# Tuning a nanobody against a PA2169 family helical bundle

The starting design is a 120-residue nanobody sitting against the helices of a PA2169 family four-helix-bundle protein from a Caldilineaceae bacterium. Every structure and binding effect below is a model prediction, not an experimental finding.

Target: MTKSQSAPFPSTLGGETQAKDETAERTLATLIKLNNDSAGAYQMAADLLHDEEQVALCREFAAQHNRFSNELAQLQSKRGGFVPEIETMAGLVQEAWMNMHTWVSGDKEAILTECDRADELAIDYYREALNRSLPEEVKDLVQKQRKQLEAEHGRIHQVAAQAQS

Starting nanobody: QVQLQESGGGLVQAGGSLRLSCAASGSILSSSEVDWDRQAPGKQRELVATIDPLGVKFYADSVKGRFTISRDNAKNTVYLQMNSLKPEDTAVYYCNALRLRLGGPSERYWGQGTQVTVSS

Predicted structure:
């Protein structure tokens, strides 16, 4: 196995283009995993809720997160990057779902509050991604998805607040 | 102030193994992207491995298949298991953590480094 690019170019941290590409690969992989976790979270919420409008909203958002994950995975694959295996829910979104698992099924206030919190966490991941030095095509996709995610969050936040009254 | 501390470095013969630890003085690693970097004498620092809060792992091509990064949230520690060590792996190994914060700027924390020396 030929190892290490021993050319005169600097290490992975020394080249601007190479550093951007490696940062993009890691960033895309993280956002792919995040969106798969978020899609799973919204699908579980839809399974636990009883109000048909709330169920439909959660299914809409699960589909949106699946679409985000697919778009990111396509870009990552096009760029030759690693696409993570998506078998179980993990990370900060899983932490919110662990709270939900301790509640009685059908508790719409708790379920919707955890969805709202999961979206806040997802937005934080997108914000951090956009603070990185990314290739333009990656930044453009991430910015587009962030705007849609902020709209999603506004809608779930309003529904969660109404459930608490 | 949160501090990171590496341990587990030392002298080992080629083909041997070491496990590095990166321990935090506060409970921050579960919400952090944690990197292991290394710097050999006269060379630039390079990324070796990364684990993020979602469990997504990345490895430099030079260590893929030989090194494994992992996190134990209960011990607030990230590990780098280094197998099949080569003289080329000789370097000071550093951990650093980028903590993702809700509603605020992300914070980066650095360790002091631990020496790994692989003899022929």

Numbering runs sequentially along each chain, with no antibody scheme. The binder's CDR2 lies along the target helix running through Glu25 to Lys33, while CDR3 covers a second helix from Leu121 to Glu128. Glu33 in CDR1 pairs with the target's Arg26 and Arg132. Each mutant carries one binder substitution and is compared with the working design, the best one so far.

## The polar contacts and the base of CDR3

S106G, compared with the starting design, produces looser predicted binding. Ser106 in CDR3 hydrogen-bonds to the target's Glu128, and the glycine mutant cannot be placed reliably. Losing the hydroxyl and making the loop more flexible could both contribute.

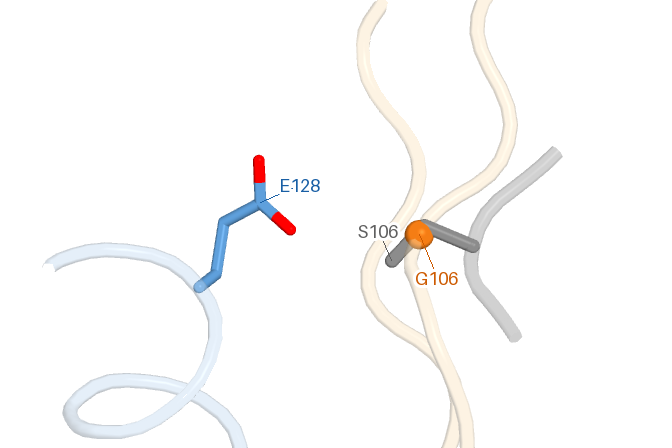
S106G near the target's Glu128, with the old side chain in gray, the new one in orange and target residues in blue. Dashes in these pictures mark polar contacts in a single prediction; the text goes by what most predictions agree on, which may be fewer bonds.

The D52Q mutant is expected to bind more weakly than the working design. Asp52 in CDR2 hydrogen-bonds to the target's Thr30. Glutamine can form such bonds too, but it is longer and uncharged, and no dependable binding mode emerges. Reach or charge probably matters here.

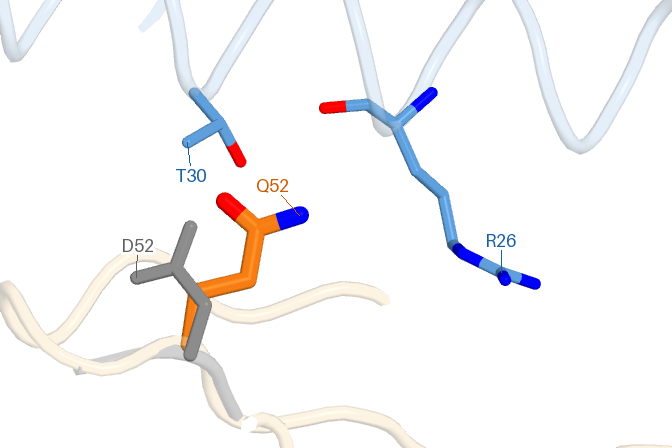
D52Q laid onto the earlier pose, with the target's Arg26 and Thr30.

The model suggests that L98Y leaves binding about unchanged. Leu98 in CDR3 rests against the target's Glu128. The tyrosine mutant's placement is uncertain, so contacts cannot explain the tie, and leucine stays.

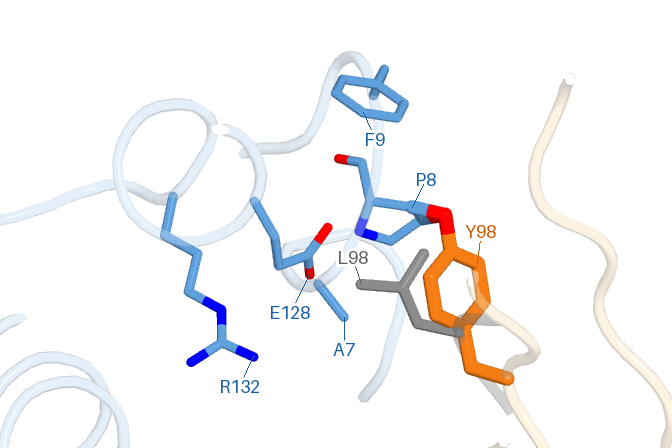
L98Y with the target's Phe9, Glu128 and Arg132.

With E33H, predicted affinity falls relative to the working design. The binder's Glu33 forms salt bridges with the target's Arg26 and Arg132, whereas the mutant has no well-defined pose. Histidine offers no negative charge to either arginine, which is the likely cost.

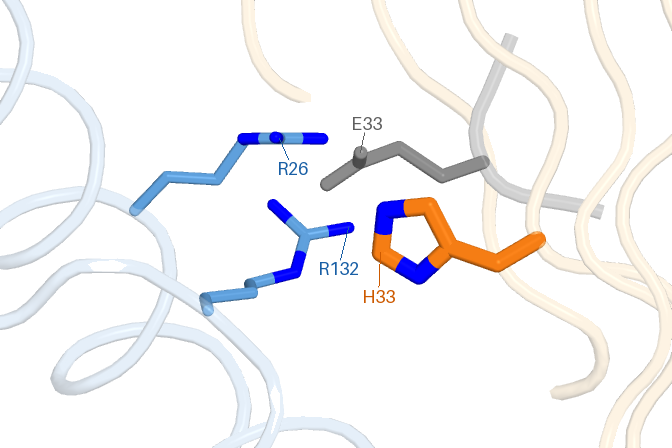
E33H beside the target's Arg26 and Arg132.

## The hydrophobic face of CDR2

If the binder takes L54F, the complex is predicted to form about as readily. Leu54 spans the two helices, touching the target's Thr30, Lys33, Leu34 and Tyr125. Phenylalanine keeps all of these and adds Asp37, but the binder's Leu102 loses the target's Asp124. Gain and loss may cancel, and leucine is retained.

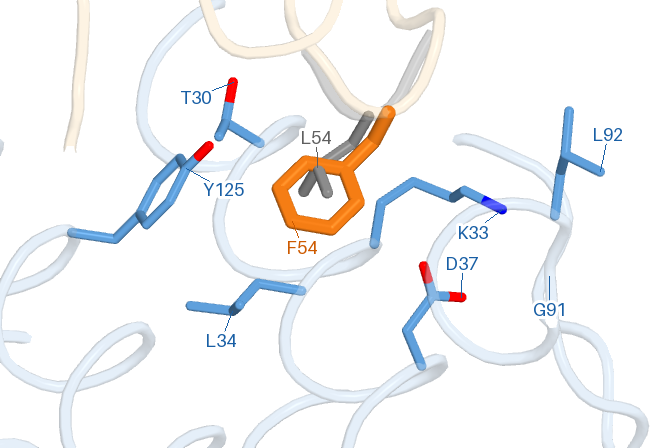
L54F among the target's Thr30, Lys33, Leu34, Asp37 and Tyr125.

F58L produces far tighter predicted binding and becomes the working design. Phe58 lies against the target's Glu25, Arg26 and Ala29. Leucine keeps the first two and trades Ala29 for Phe82, in a target loop. The pose shifts, and the binder's Glu33 gains packing against the target's Arg26. The smaller, still hydrophobic side chain seems to let the nanobody seat better.

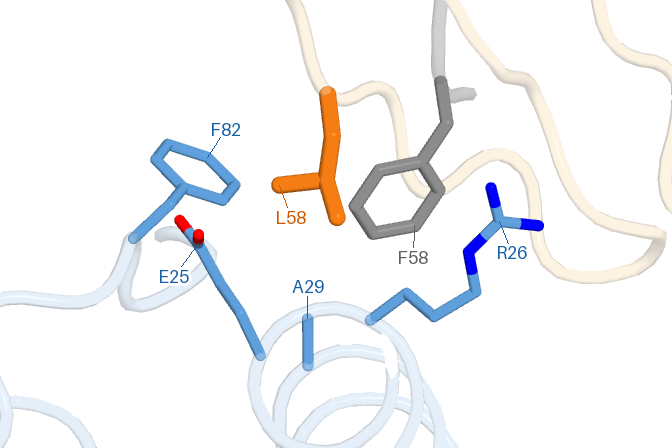
F58L with the target's Glu25, Arg26, Ala29 and Phe82.

The V56D mutant is expected to bind much more weakly than this new working design. Val56 covers the target's Ala29 and Lys33, and with aspartate the model finds no trustworthy pose. A nearby lysine can make an acid look attractive, but much of lysine is hydrocarbon, and burying a carboxylate against that stem and an alanine is probably costly.

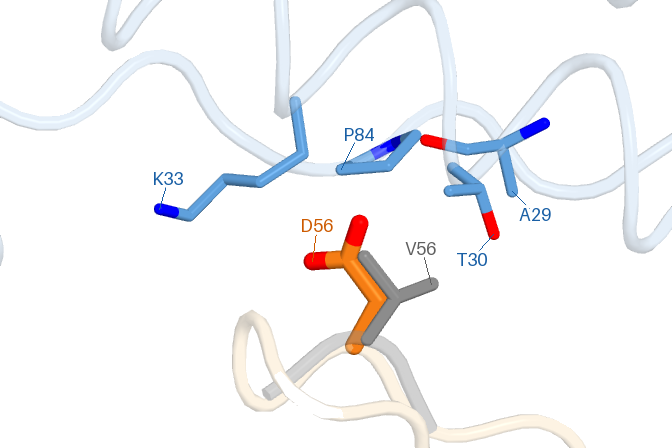
V56D laid onto the earlier pose, with the target's Ala29, Thr30, Lys33 and Pro84.

Modeling suggests that V56A also loosens binding sharply, again leaving the placement unresolved. Alanine adds no charge, so the likely problem is size: a lone methyl group cannot cover the target's Ala29 and Lys33 as branched valine does.

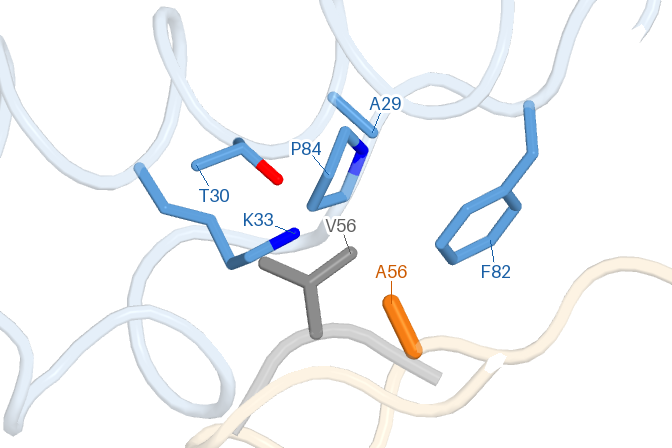
V56A near the target's Ala29, Lys33, Phe82 and Pro84.

For L54N, computed affinity drops steeply. In the working design, Leu54 touches the target's Lys33, Leu34 and Tyr125, while the mutant yields no convincing complex. Asparagine is close to leucine in shape but polar, which suggests that this patch needs a hydrophobic partner.

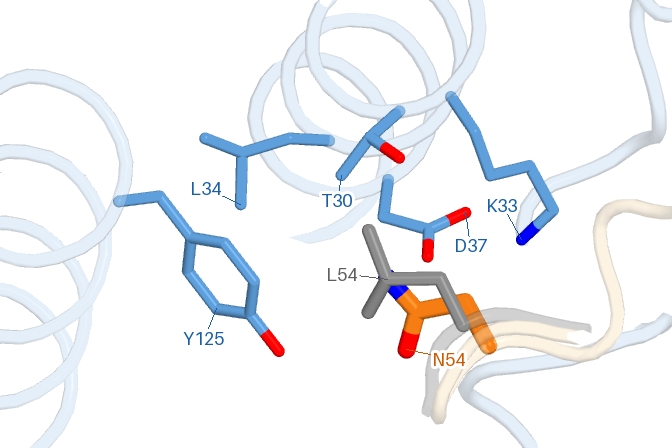
L54N laid onto the earlier pose, with the target's Lys33, Leu34 and Tyr125.

With L54K, the complex is predicted to form far less readily, and its geometry is uncertain. Lysine brings a positive charge to the spot where leucine meets the target's Leu34 and Tyr125, right beside the target's own Lys33. Its hydrocarbon stem apparently cannot make up for that.

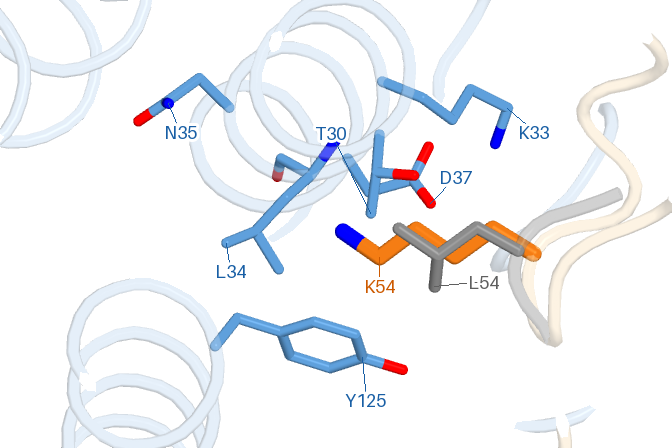
L54K laid onto the earlier pose, with the target's Lys33, Leu34, Asp37 and Tyr125.

## The margins of CDR3 and CDR1

S106I produces much looser predicted binding, with no reliable pose. Ser106 now only grazes the target's Glu128, so the lost contact hardly explains so large an effect. Since glycine also fared worse, serine may suit the loop's shape or its exposure to water.

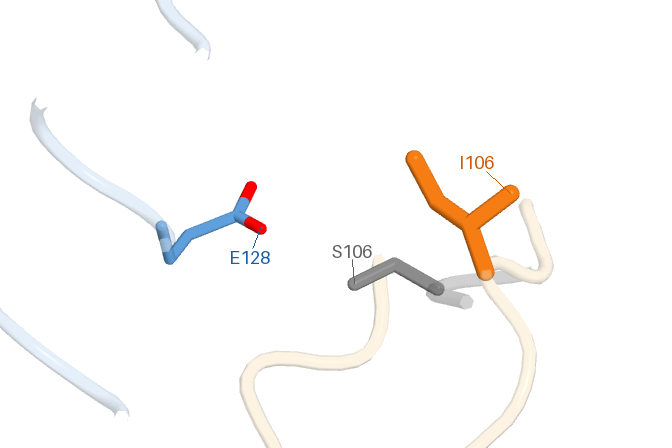
S106I laid onto the earlier pose, beside the target's Glu128.

The S30G mutant is expected to bind more strongly, and it becomes the working design. Neither serine nor glycine at this CDR1 position keeps steady contact with the target, so direct contacts do not account for the gain. The pose does shift, perhaps because glycine allows the loop a different backbone conformation.

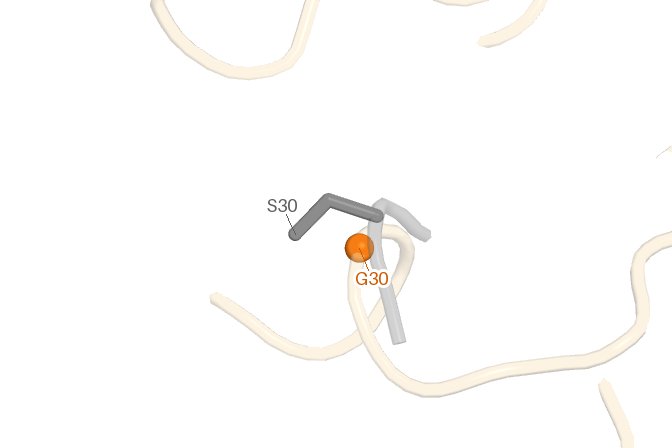
S30G, with no target residue near enough to be drawn.

## CDR2 beside the target's loop

The model suggests that V56Y greatly loosens binding. Val56 now touches the target's Pro84 as well as Ala29 and Lys33, and the tyrosine mutant has no settled pose. The ring is probably too bulky. Together with the alanine and aspartate results, this points to a snug, nonpolar site.

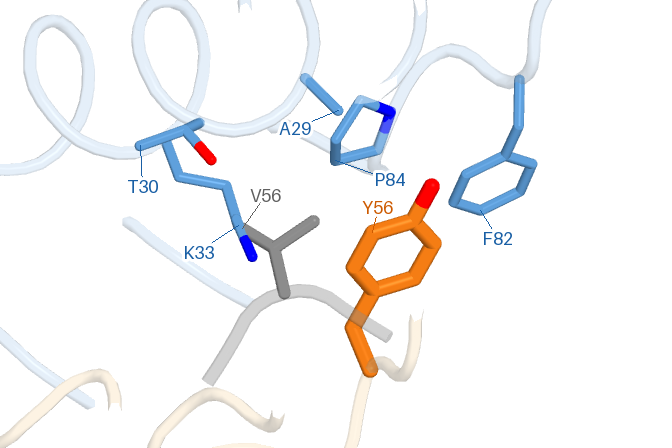
V56Y with the target's Ala29, Lys33, Phe82 and Pro84.

With L58W, predicted affinity is far below that of the working design. Leu58 fits against the target's Glu25, Arg26 and Phe82, but the tryptophan mutant cannot be positioned with confidence. Leucine now outperforms two aromatic residues here, consistent with limited room.

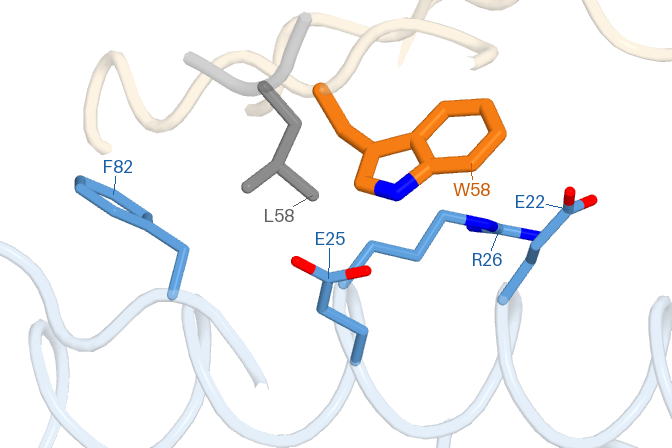
L58W among the target's Glu22, Glu25, Arg26 and Phe82.

## Around the target's Tyr125

If the binder takes L102F, the complex is predicted to form more readily, and this mutant becomes the working design. Leu102 in CDR3 touches only the target's Asp124 at this stage, whereas phenylalanine reaches Asp124, Tyr125 and Glu128. The pose shifts, and the binder's Arg45 loses contact with the target's Pro10. The ring's broader coverage of the helix plausibly outweighs that loss.

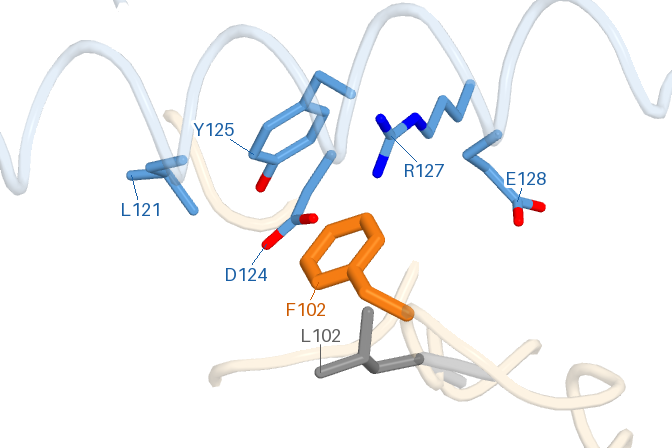
L102F with the target's Leu121, Asp124, Tyr125 and Glu128.

L54F, tried on this working design, produces far looser predicted binding. Leu54 touches the target's Leu34 and Tyr125, and phenylalanine adds Thr30 and Lys33. As the pose shifts, the binder's Val56 gains the target's Pro84 and its Leu100 gains Tyr125, but Phe102 loses Glu128.

The added contacts do not explain the decline. Both L54F mutants cost position 102 a contact, so the larger ring may disturb how CDR3 sits. Either way, a substitution that was neutral earlier can be costly once the surrounding design changes.

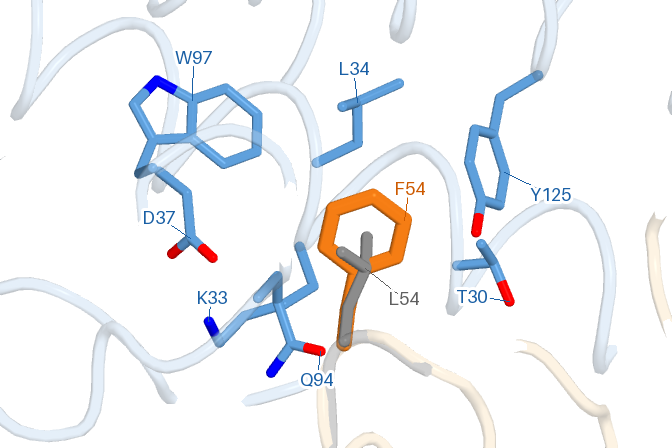
L54F with the old binder laid onto the new pose, showing the target's Thr30, Lys33, Leu34 and Tyr125.

## CDR1 facing the target's Arg26

The D35P mutant is expected to bind far more weakly than the working design. The binder's Asp35 forms a salt bridge with the target's Arg26, and no credible pose is found with proline. Proline removes both the charge and a backbone amide hydrogen, so a lost ion pair and a distorted strand are both possible causes.

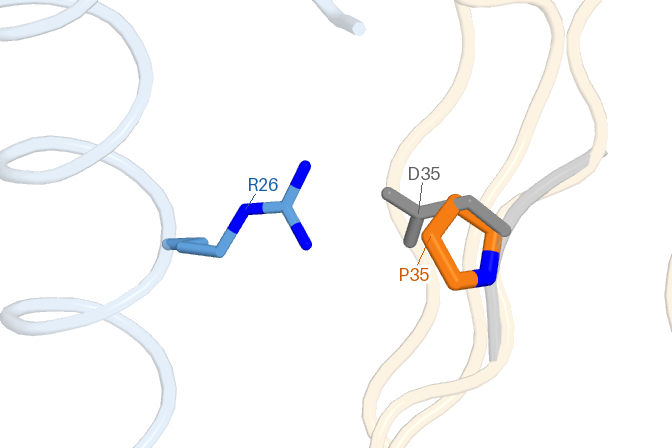
D35P laid onto the earlier pose, beside the target's Arg26.

## What this target wants

The best design carries F58L, S30G and L102F. It is predicted to bind far better than the start, with a confidently modeled interface.

Final nanobody: QVQLQESGGGLVQAGGSLRLSCAASGSILGSSEVDWDRQAPGKQRELVATIDPLGVKLYADSVKGRFTISRDNAKNTVYLQMNSLKPEDTAVYYCNALRLRFGGPSERYWGQGTQVTVSS

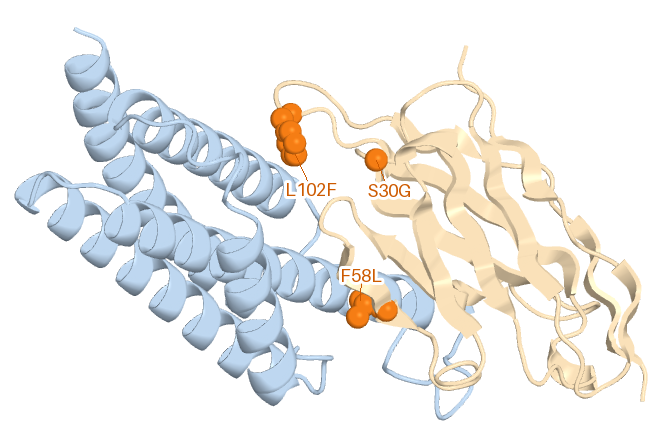
The whole final complex, with the target in pale blue, the binder in pale orange and the changed side chains as orange spheres.

The predictions favor acidic and polar anchors on the binder: Glu33 facing the target's Arg26 and Arg132, Asp35 facing Arg26, and short Asp52 hydrogen-bonding to Thr30.

Along CDR2, they favor medium-sized aliphatic side chains. Leu54 meets the target's Leu34 and Tyr125, Val56 covers Ala29 and Lys33, and Leu58 fits against Glu25, Arg26 and Phe82. CDR3 has room for a ring, with Phe102 lying across the target's Asp124, Tyr125 and Glu128, and Leu100 also touching Glu128. Glycine at binder position 30 and serine at 106 are preferred, possibly for loop geometry.

The modeled results argue against giving up the binder's acids, putting polar or charged groups at 54 or 56, shrinking Val56, or placing aromatics at 56 and 58. Phenylalanine at 54 is neutral at best, so a close fit appears to matter more than extra contact.